# Recognition of a Bacteroides DUF6438 domain by a minibinder

The target is a DUF6438 domain-containing protein from unclassified Bacteroides.

Target sequence: MNHSKITNMFDKSLAGKCFNAILMFLVSTLFFSCSGTRTITDEDLLIELQRTACYGFCPVYTVKIDKNGKGLFEGVENVEKIGRFSFSLKKDELAELENTFLRIDFYQLRNIYDGLVSDLPTTYITYIRDGRRKKIMDYYGAPATLRSLENRIETLVLSKKMKKIK

Starting binder: QSLAQIIAQIRNHIIKIQARIRAAERGLRRRERRRQRGESPRQREIDDTNDEIDRVKLRRLRRMLRELQRALAAALAQ

The predicted pose of the binder on its target:
């Protein structure tokens, strides 16, 4: 039992050690994949807010928020956080944003608020619910209720703890 | 600020506006090619919205370009 079985056990143990090392490596890579780069698909997207450049010092960034309150922030210029970050909204915070879209009758707003004024930033705001998608171009003359919603999303998002995405 | 500096600033602004015009025009052409190849109803809705946006941007940008070209002509006539 002893030398032959021990030798066979060492042979199987060496193969088992290689198998276990490969398995631990595969498990570790799976966990790293879970903490890796995050995207939001169009199927999951709920809210997108984008602020673009102006002639002055306007914040330039994009925010995407999914149906579960998971968010991506990308800061480009004139914002505290430059690059790509993740954040999360609480359920009640997300519900309050959605209630605000309904309260201002977002789907009945114009698609475009434009004017002949130069050197303003453009804000794009998109809402996707129950297969219905609306994107608004807000340059000039938008209702105060829409501008307040845009500012609320920005203020809420910037208040969240953010984690850099590599 | 010298007249030459003013002229250079206007020329630089014209170049930037022309680049933005070309980018919007490329967007319109790209989305039209996608329609001709066939696209889903959802993608068509997205493309139609972005076409409306680019047409609005083009109207504003082309007006700004005309104003800058007039300003350039006036500065060169000094």
């Amino acid at each position: 039992m002893n030398h032959s079985k021990i030798t066979n056990m060492f042979d199987k143990s060496l193969a088992g050690k290689c198998f276990n090392a490969i398995l631990m490596f595969l498990v570790s890579t799976l966990f790293f994949s879970c903490s890796g780069t995050r995207t939001i698909t169009d199927e999951d997207l709920l809210i997108e807010l984008q602020r673009t450049a102006c002639y002055g010092f306007c914040p330039v960034y994009t925010v995407k928020i999914d149906k579960n309150g998971k968010g991506l922030f990308e800061g480009v210029e004139n914002v505290e956080k430059i690059g790509r970050f993740s954040f999360s909204l609480k359920k009640d915070e997300l519900a309050e944003l959605e209630n605000t879209f309904l309260r201002i009758d977002f789907y009945q707003l114009r698609n475009i608020y434009d004017g002949l004024v130069s050197d303003l930033p453009t804000t794009y705001i998109t809402y996707i619910r129950d297969g219905r998608r609306k994107k608004i171009m807000d340059y000039y003359g938008a209702p105060a209720t829409l501008r307040s919603l845009e500012n609320r999303i920005e203020t809420l998002v910037l208040s969240k703890k953010m984690k850099k995405i590599k | 600020q010298s007249l030459a500096q003013i002229i250079a600033q206007i020329r630089n602004h014209i170049i930037k506006i022309q680049a933005r015009i070309r980018a919007a025009e490329r967007g319109l052409r790209r989305r039209e090619r996608r329609r001709q190849r066939g696209e889903s109803p959802r993608q068509r809705e997205i493309d139609d919205t972005n076409d409306e946006i680019d047409r609005v941007k083009l109207r504003r940008l082309r007006r700004m370009l005309r104003e800058l070209q007039r300003a350039l002509a006036a500065a060169l006539a000094q």

The structures and binding effects described here all come from prediction, not from measurement.

## The second helix and the target's loops

The starting binder is the first template, the design on which a variant is built and against which it is judged. Glu52Thr alters a residue of its second helix that rests against the target's Ile112. The substitution is a predicted loss for binding, and the variant has no reliable placement on the target. Threonine is shorter than glutamate, uncharged and less at home in a helix, and any of these differences could matter.

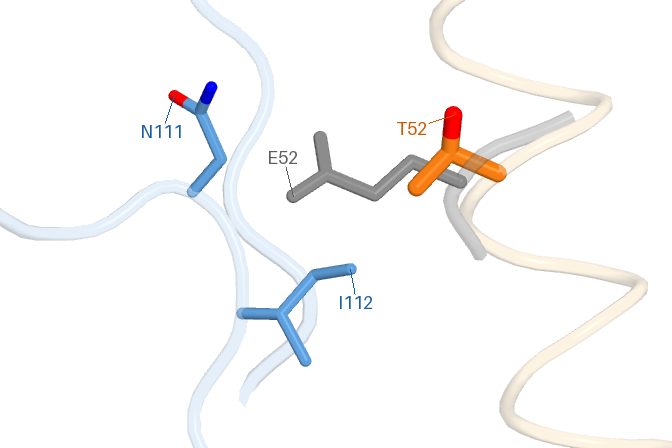
Glu52Thr beside the target's Asn111 and Ile112, with the old side chain gray, the new one orange and target residues blue. The close-ups each come from a single predicted structure, whose polar contacts are dashed; the text goes by what most predictions agree on, which may be fewer bonds.

Arg63Glu reverses a charge farther along the same helix, where the arginine only grazes the target's Leu116. By the model's reckoning, this variant is a weaker binder than the template. Its position on the target is uncertain. So light a contact hardly explains the loss, though the arginine's reach or positive charge may count.

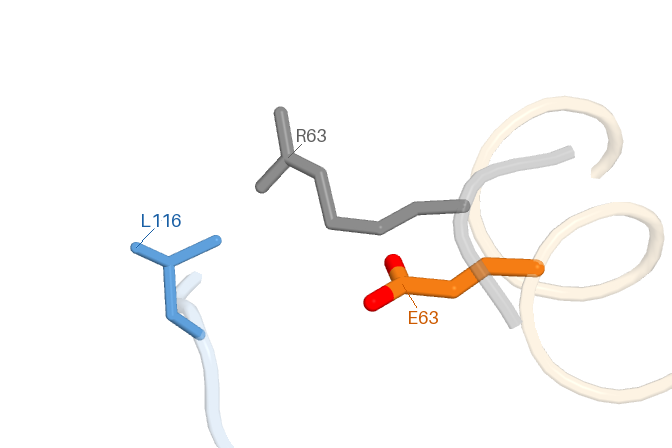
Arg63Glu near the target's Leu116.

Arg63Pro replaces the same arginine, with its glancing contact to Leu116, by a ring that closes onto the backbone. Predicted binding drops, again with no dependable arrangement of the complex. Proline lacks the amide hydrogen that a helix needs and may distort it, but the similar result with glutamate suggests that losing arginine is itself costly.

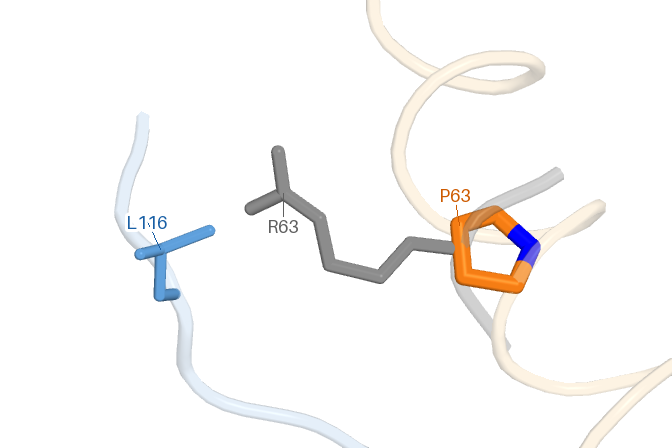
Arg63Pro near the target's Leu116.

Arg42Thr shortens a second-helix side chain that just brushes the target's Asp42. In the predicted ranking, the variant roughly matches the template, which is retained. The threonine makes no lasting contact with the target. The original pair of opposite charges apparently contributes little at such a marginal contact.

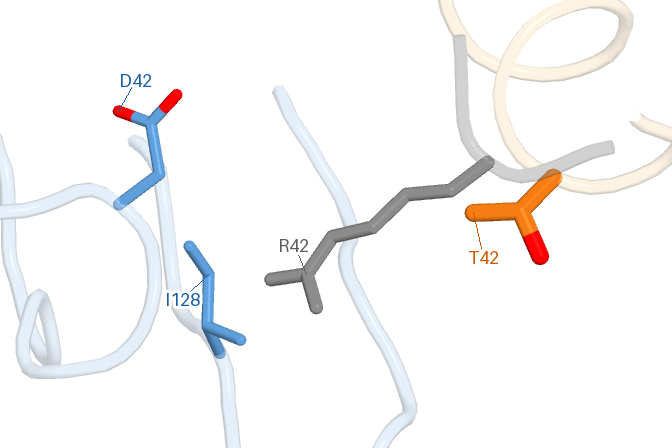
Binder Arg42Thr near the target's Asp42 and Ile128.

## The middle of the second helix

Arg60Leu replaces a binder residue that forms a salt bridge with the target's Asp114 and lies against its Tyr139. From what the model says, the substitution likely diminishes binding by a wide margin. No trustworthy pose emerges. Leucine offers a nonpolar surface but cannot pair with a carboxylate, so the missing salt bridge is a plausible cause.

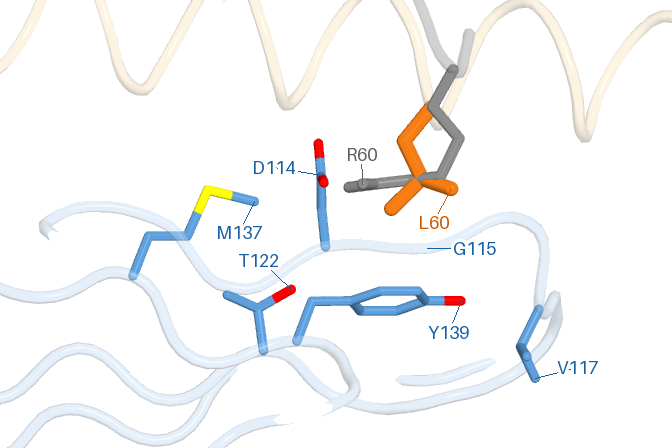
Arg60Leu among target residues including Asp114, Thr122 and Tyr139.

Asn50Ile puts a branched hydrocarbon in place of the binder amide that hydrogen-bonds to Lys135, on a target strand. The computed result is a large loss for binding, and the variant's placement is unresolved. Isoleucine's side chain cannot form hydrogen bonds, and it may leave a polar group of the target covered but without a partner.

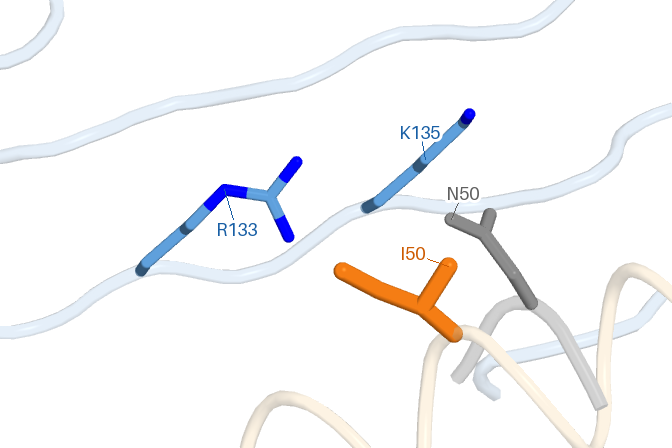
Asn50Ile beside the target's Arg133 and Lys135.

Arg60Met tries a long, flexible side chain at the binder position that engages Asp114 and Tyr139. The model rates this variant a much weaker binder than the template and cannot place it with confidence. Methionine mimics the aliphatic stem of arginine, so length and flexibility appear insufficient without the charged tip.

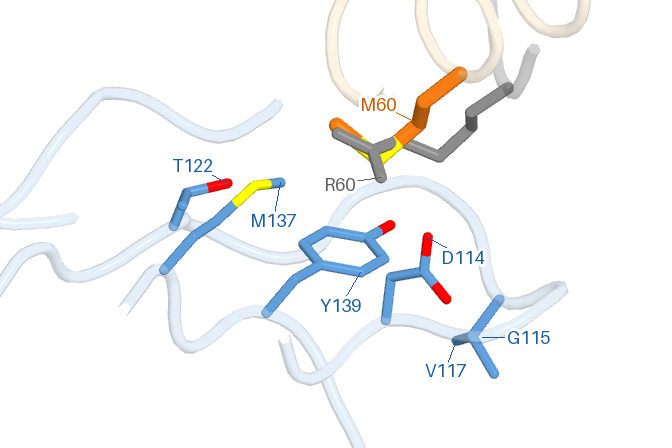
Arg60Met among target residues including Asp114, Met137 and Tyr139.

Val56Asn introduces a polar group where the binder's valine nestles against the target's Ile112, Asp114 and Met137. Predicted binding falls sharply, with no well-defined pose. The two side chains are similar in size, which points to chemistry: an amide is costly to strip of water, and the isoleucine and methionine side chains offer it little in return.

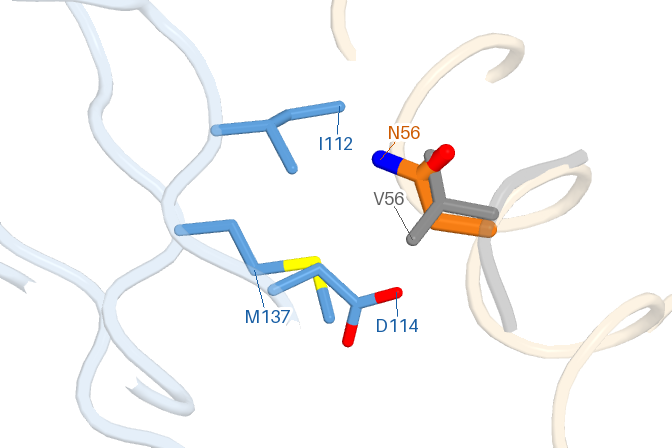
Val56Asn, overlaid on the template's pose, with the target's Ile112, Asp114 and Met137.

Ile53Ala trims a binder side chain that contacts three target strand residues, Tyr124, Lys135 and Met137. The variant greatly underperforms the template in predicted binding and finds no convincing position. Alanine favors helices, but its single methyl group probably leaves most of this patch uncovered.

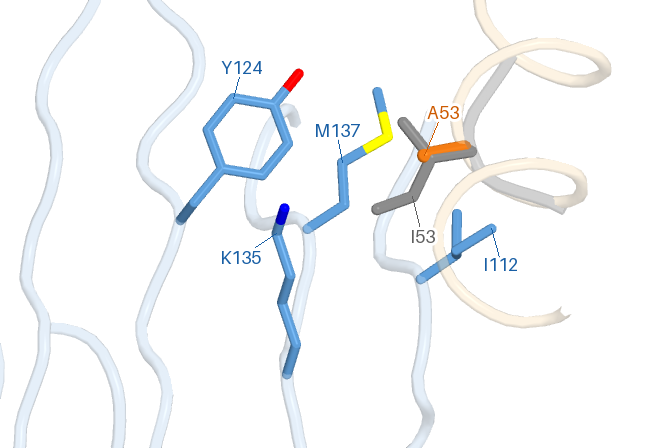
Binder Ile53Ala, overlaid on the template's pose, with the target's Ile112, Tyr124, Lys135 and Met137.

Glu52Gln keeps the shape of the binder residue lying on Ile112 while removing its charge. According to the model, this likely weakens binding, and the pose is again in doubt. Glutamine and threonine both fall short, so the negative charge may matter. The contact with Ile112 does not show why, although a carboxylate here could help stabilize the arginine-rich binder itself.

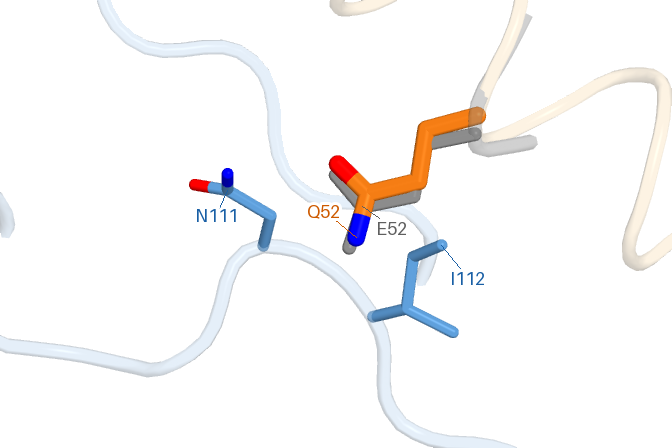
Glu52Gln beside the target's Asn111 and Ile112.

Glu52Tyr presents an aromatic ring to the target's Ile112 in place of the glutamate. This is a heavy predicted loss for binding, with no secure placement. Like the other two replacements, tyrosine lacks the charge, and its bulk may add a further penalty. A hydrophobic neighbor on the target is no guarantee that a larger, less polar residue fits.

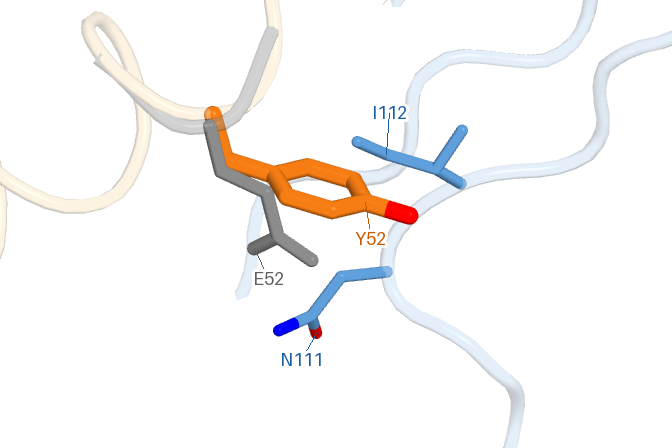
Glu52Tyr, overlaid on the template's pose, with the target's Asn111 and Ile112.

## From Tyr124 to the loop around Ser118

Lys57Leu changes a second-helix residue that makes only faint contact with the target's Tyr124. By the model's reckoning, the variant is a far stronger binder, and it becomes the template.

The leucine itself still only skims Tyr124, and the new contacts arise elsewhere. Binder Arg60 gains a hydrogen bond to the target's Thr122, binder Met64 settles against the target's Tyr55, and binder Glu67 hydrogen-bonds to the target's Ser118. The effect therefore seems indirect. A compact, uncharged residue that favors helices may let this stretch of the binder seat more closely.

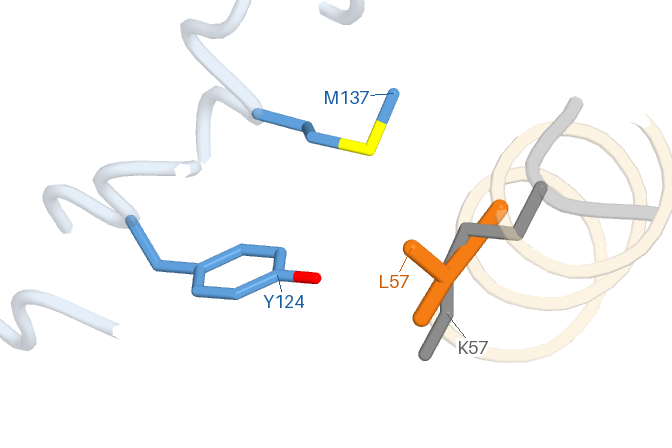
Lys57Leu near the target's Tyr124 and Met137.

Met64Gln, made on the new template, replaces the methionine resting on the target's Tyr55 with a polar residue of similar length. Predicted binding stays about level, and the substitution is not carried forward. Gln64 hydrogen-bonds to the target's Tyr139, while binder Arg60 adds close packing against Asp114. These gains seem to offset the lost Tyr55 contact, suggesting that the position can work through either chemistry.

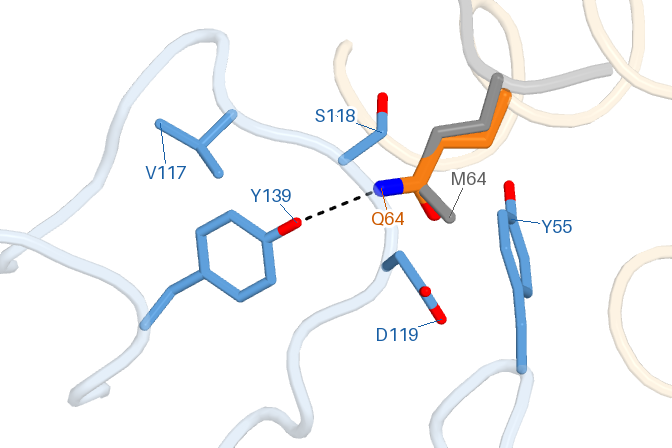
Met64Gln among target residues including Tyr55, Ser118 and Tyr139.

Arg63Met removes an arginine that, in this template, hydrogen-bonds to the backbone of the target's Gly115 and leans on Leu116. The variant's predicted standing is far below the template's. Met63 merely brushes the target's Ser118, and a new contact between binder Leu57 and the target's Met137 does not compensate. Methionine, glutamate and proline all lack a positively charged hydrogen-bond donor, which may be what this loop needs from position 63.

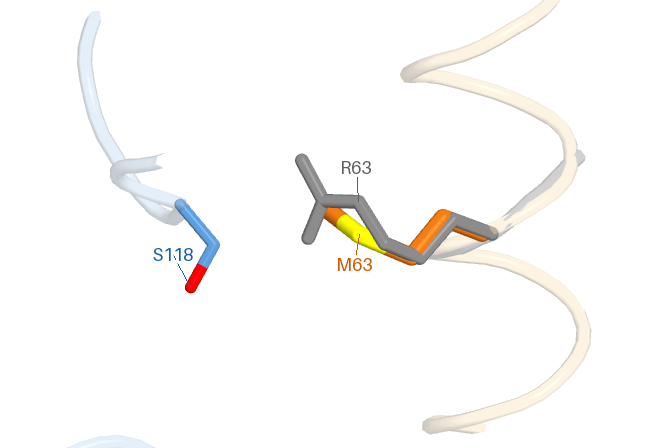
Arg63Met near the target's Ser118, with the template binder overlaid on the variant's pose.

Glu67Ala removes the binder carboxylate that hydrogen-bonds to Ser118. The model indicates that this likely diminishes binding. The alanine has no persistent contact with the target, and binder Ile53, about four turns away, loses its contact with Tyr124. The hydrogen bond may thus help hold a long stretch of the helix in position.

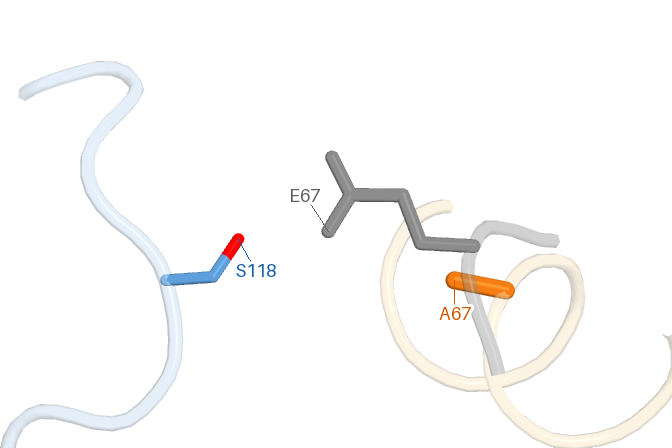
Glu67Ala near the target's Ser118.

## Around Tyr124, Met137 and Tyr139

Leu57Tyr enlarges the binder side chain that lightly touches the target's Tyr124. The prediction is a large loss for binding, and the complex has no reliable pose. A neighboring tyrosine might seem to invite ring stacking, but both tyrosine and lysine fare much worse here than leucine. Each is longer and has a polar end, so the position may favor something compact and wholly nonpolar.

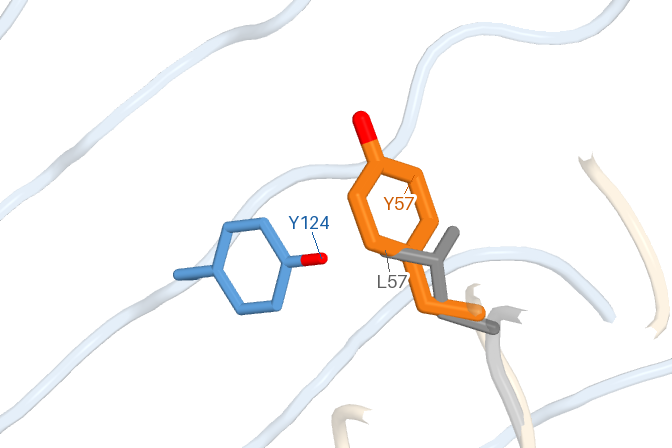
Leu57Tyr near the target's Tyr124.

Arg60Ile replaces an arginine that now has three target partners: Asp114 through a salt bridge, Thr122 through a hydrogen bond and Tyr139 through packing. The model makes this variant a much weaker binder than the template. Ile60 keeps only the Tyr139 contact. Binder His13 and Arg63 gain hydrogen bonds to the backbone of the target's Tyr55 and Val117, respectively, without making up the deficit. As with leucine and methionine, a hydrocarbon-like surface seems unable to replace the polar interactions of arginine.

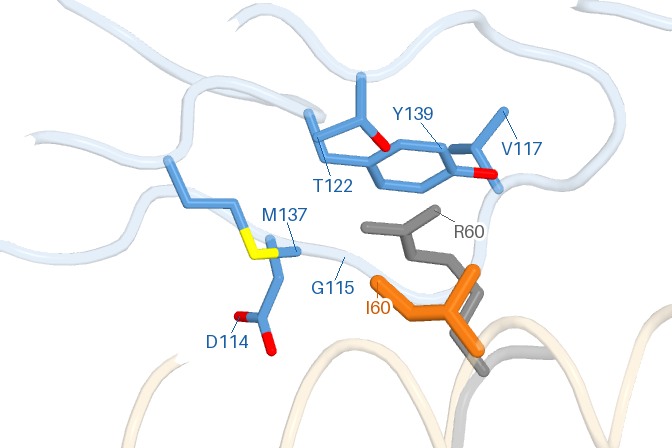
Arg60Ile among target residues including Asp114, Thr122 and Tyr139.

Ile53Phe places an aromatic ring where the binder's isoleucine, in this template, touches the target's Ile112, Tyr124, Lys135 and Met137. Predicted binding rises, and the variant becomes the template.

Phe53 keeps all of those partners and also reaches Ile136. On the binder's first helix, Ile17 now meets the target's Tyr55, and Arg20 meets the target's Ala53. Alanine, isoleucine and phenylalanine at binder position 53 suggest a consistent trend, in which more nonpolar surface covers this patch better. The ring may also shift the binder enough to bring its first helix closer.

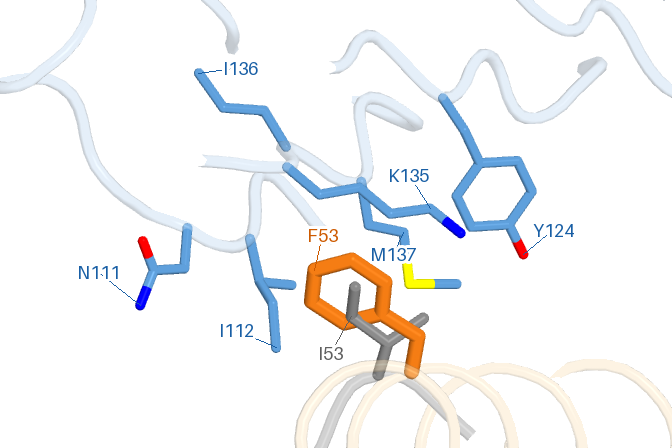
Ile53Phe among target residues including Ile112, Tyr124, Lys135, Ile136 and Met137.

## The complete interface

The best design overall carries Lys57Leu + Ile53Phe. It is predicted to bind far better than the starting binder, and its interface is modelled with confidence.

Final binder: QSLAQIIAQIRNHIIKIQARIRAAERGLRRRERRRQRGESPRQREIDDTNDEFDRVLLRRLRRMLRELQRALAAALAQ

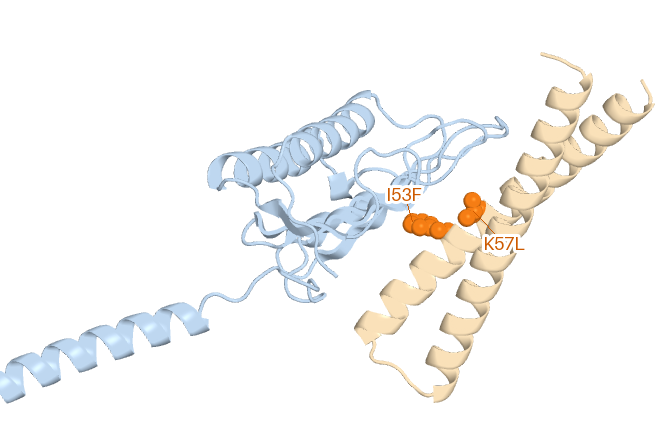
The final complex, with the target pale blue, the binder pale orange and the side chains that differ from the start shown as orange spheres.

## What the target wants from a binder

The predictions favor a helix that lays a nonpolar center across the target's strands and secures it with polar contacts on either side. Binder position 53 prefers a large hydrophobic residue, phenylalanine being the best tried, against the target's Ile112, Tyr124, Lys135, Ile136 and Met137. Beside it, position 56 favors nonpolar valine over asparagine. Position 57 does best with leucine, whose benefit appears mainly in the contacts of other residues.

Among the binder's polar residues, the predictions favor keeping Asn50 for its hydrogen bond to Lys135, and Arg60 for its interactions with Asp114, Thr122 and Tyr139. They also favor Arg63 and Glu67 facing the target loop that contains Leu116 and Ser118. Glutamate is preferred at position 52, although its contact with Ile112 does not explain the preference.

Binder position 42 tolerates threonine, and position 64 accepts methionine or glutamine. In the final model, binder His13, Ile17, Met64 and Leu68 gather around the target's Tyr55, Lys16 forms a salt bridge with the target's Glu77, and Ile46 rests on its Arg133. Of these binder residues, only Met64 is tested by substitution.

The predictions weigh against shrinking position 53, making position 56 polar, placing tyrosine at 52 or 57, and putting glutamate or proline at 63. They also disfavor trading the polar side chains at 50, 60, 63 and 67 for nonpolar ones. Added hydrophobic character is predicted to help at 53 and 57, but to weaken binding where it displaces one of these polar anchors.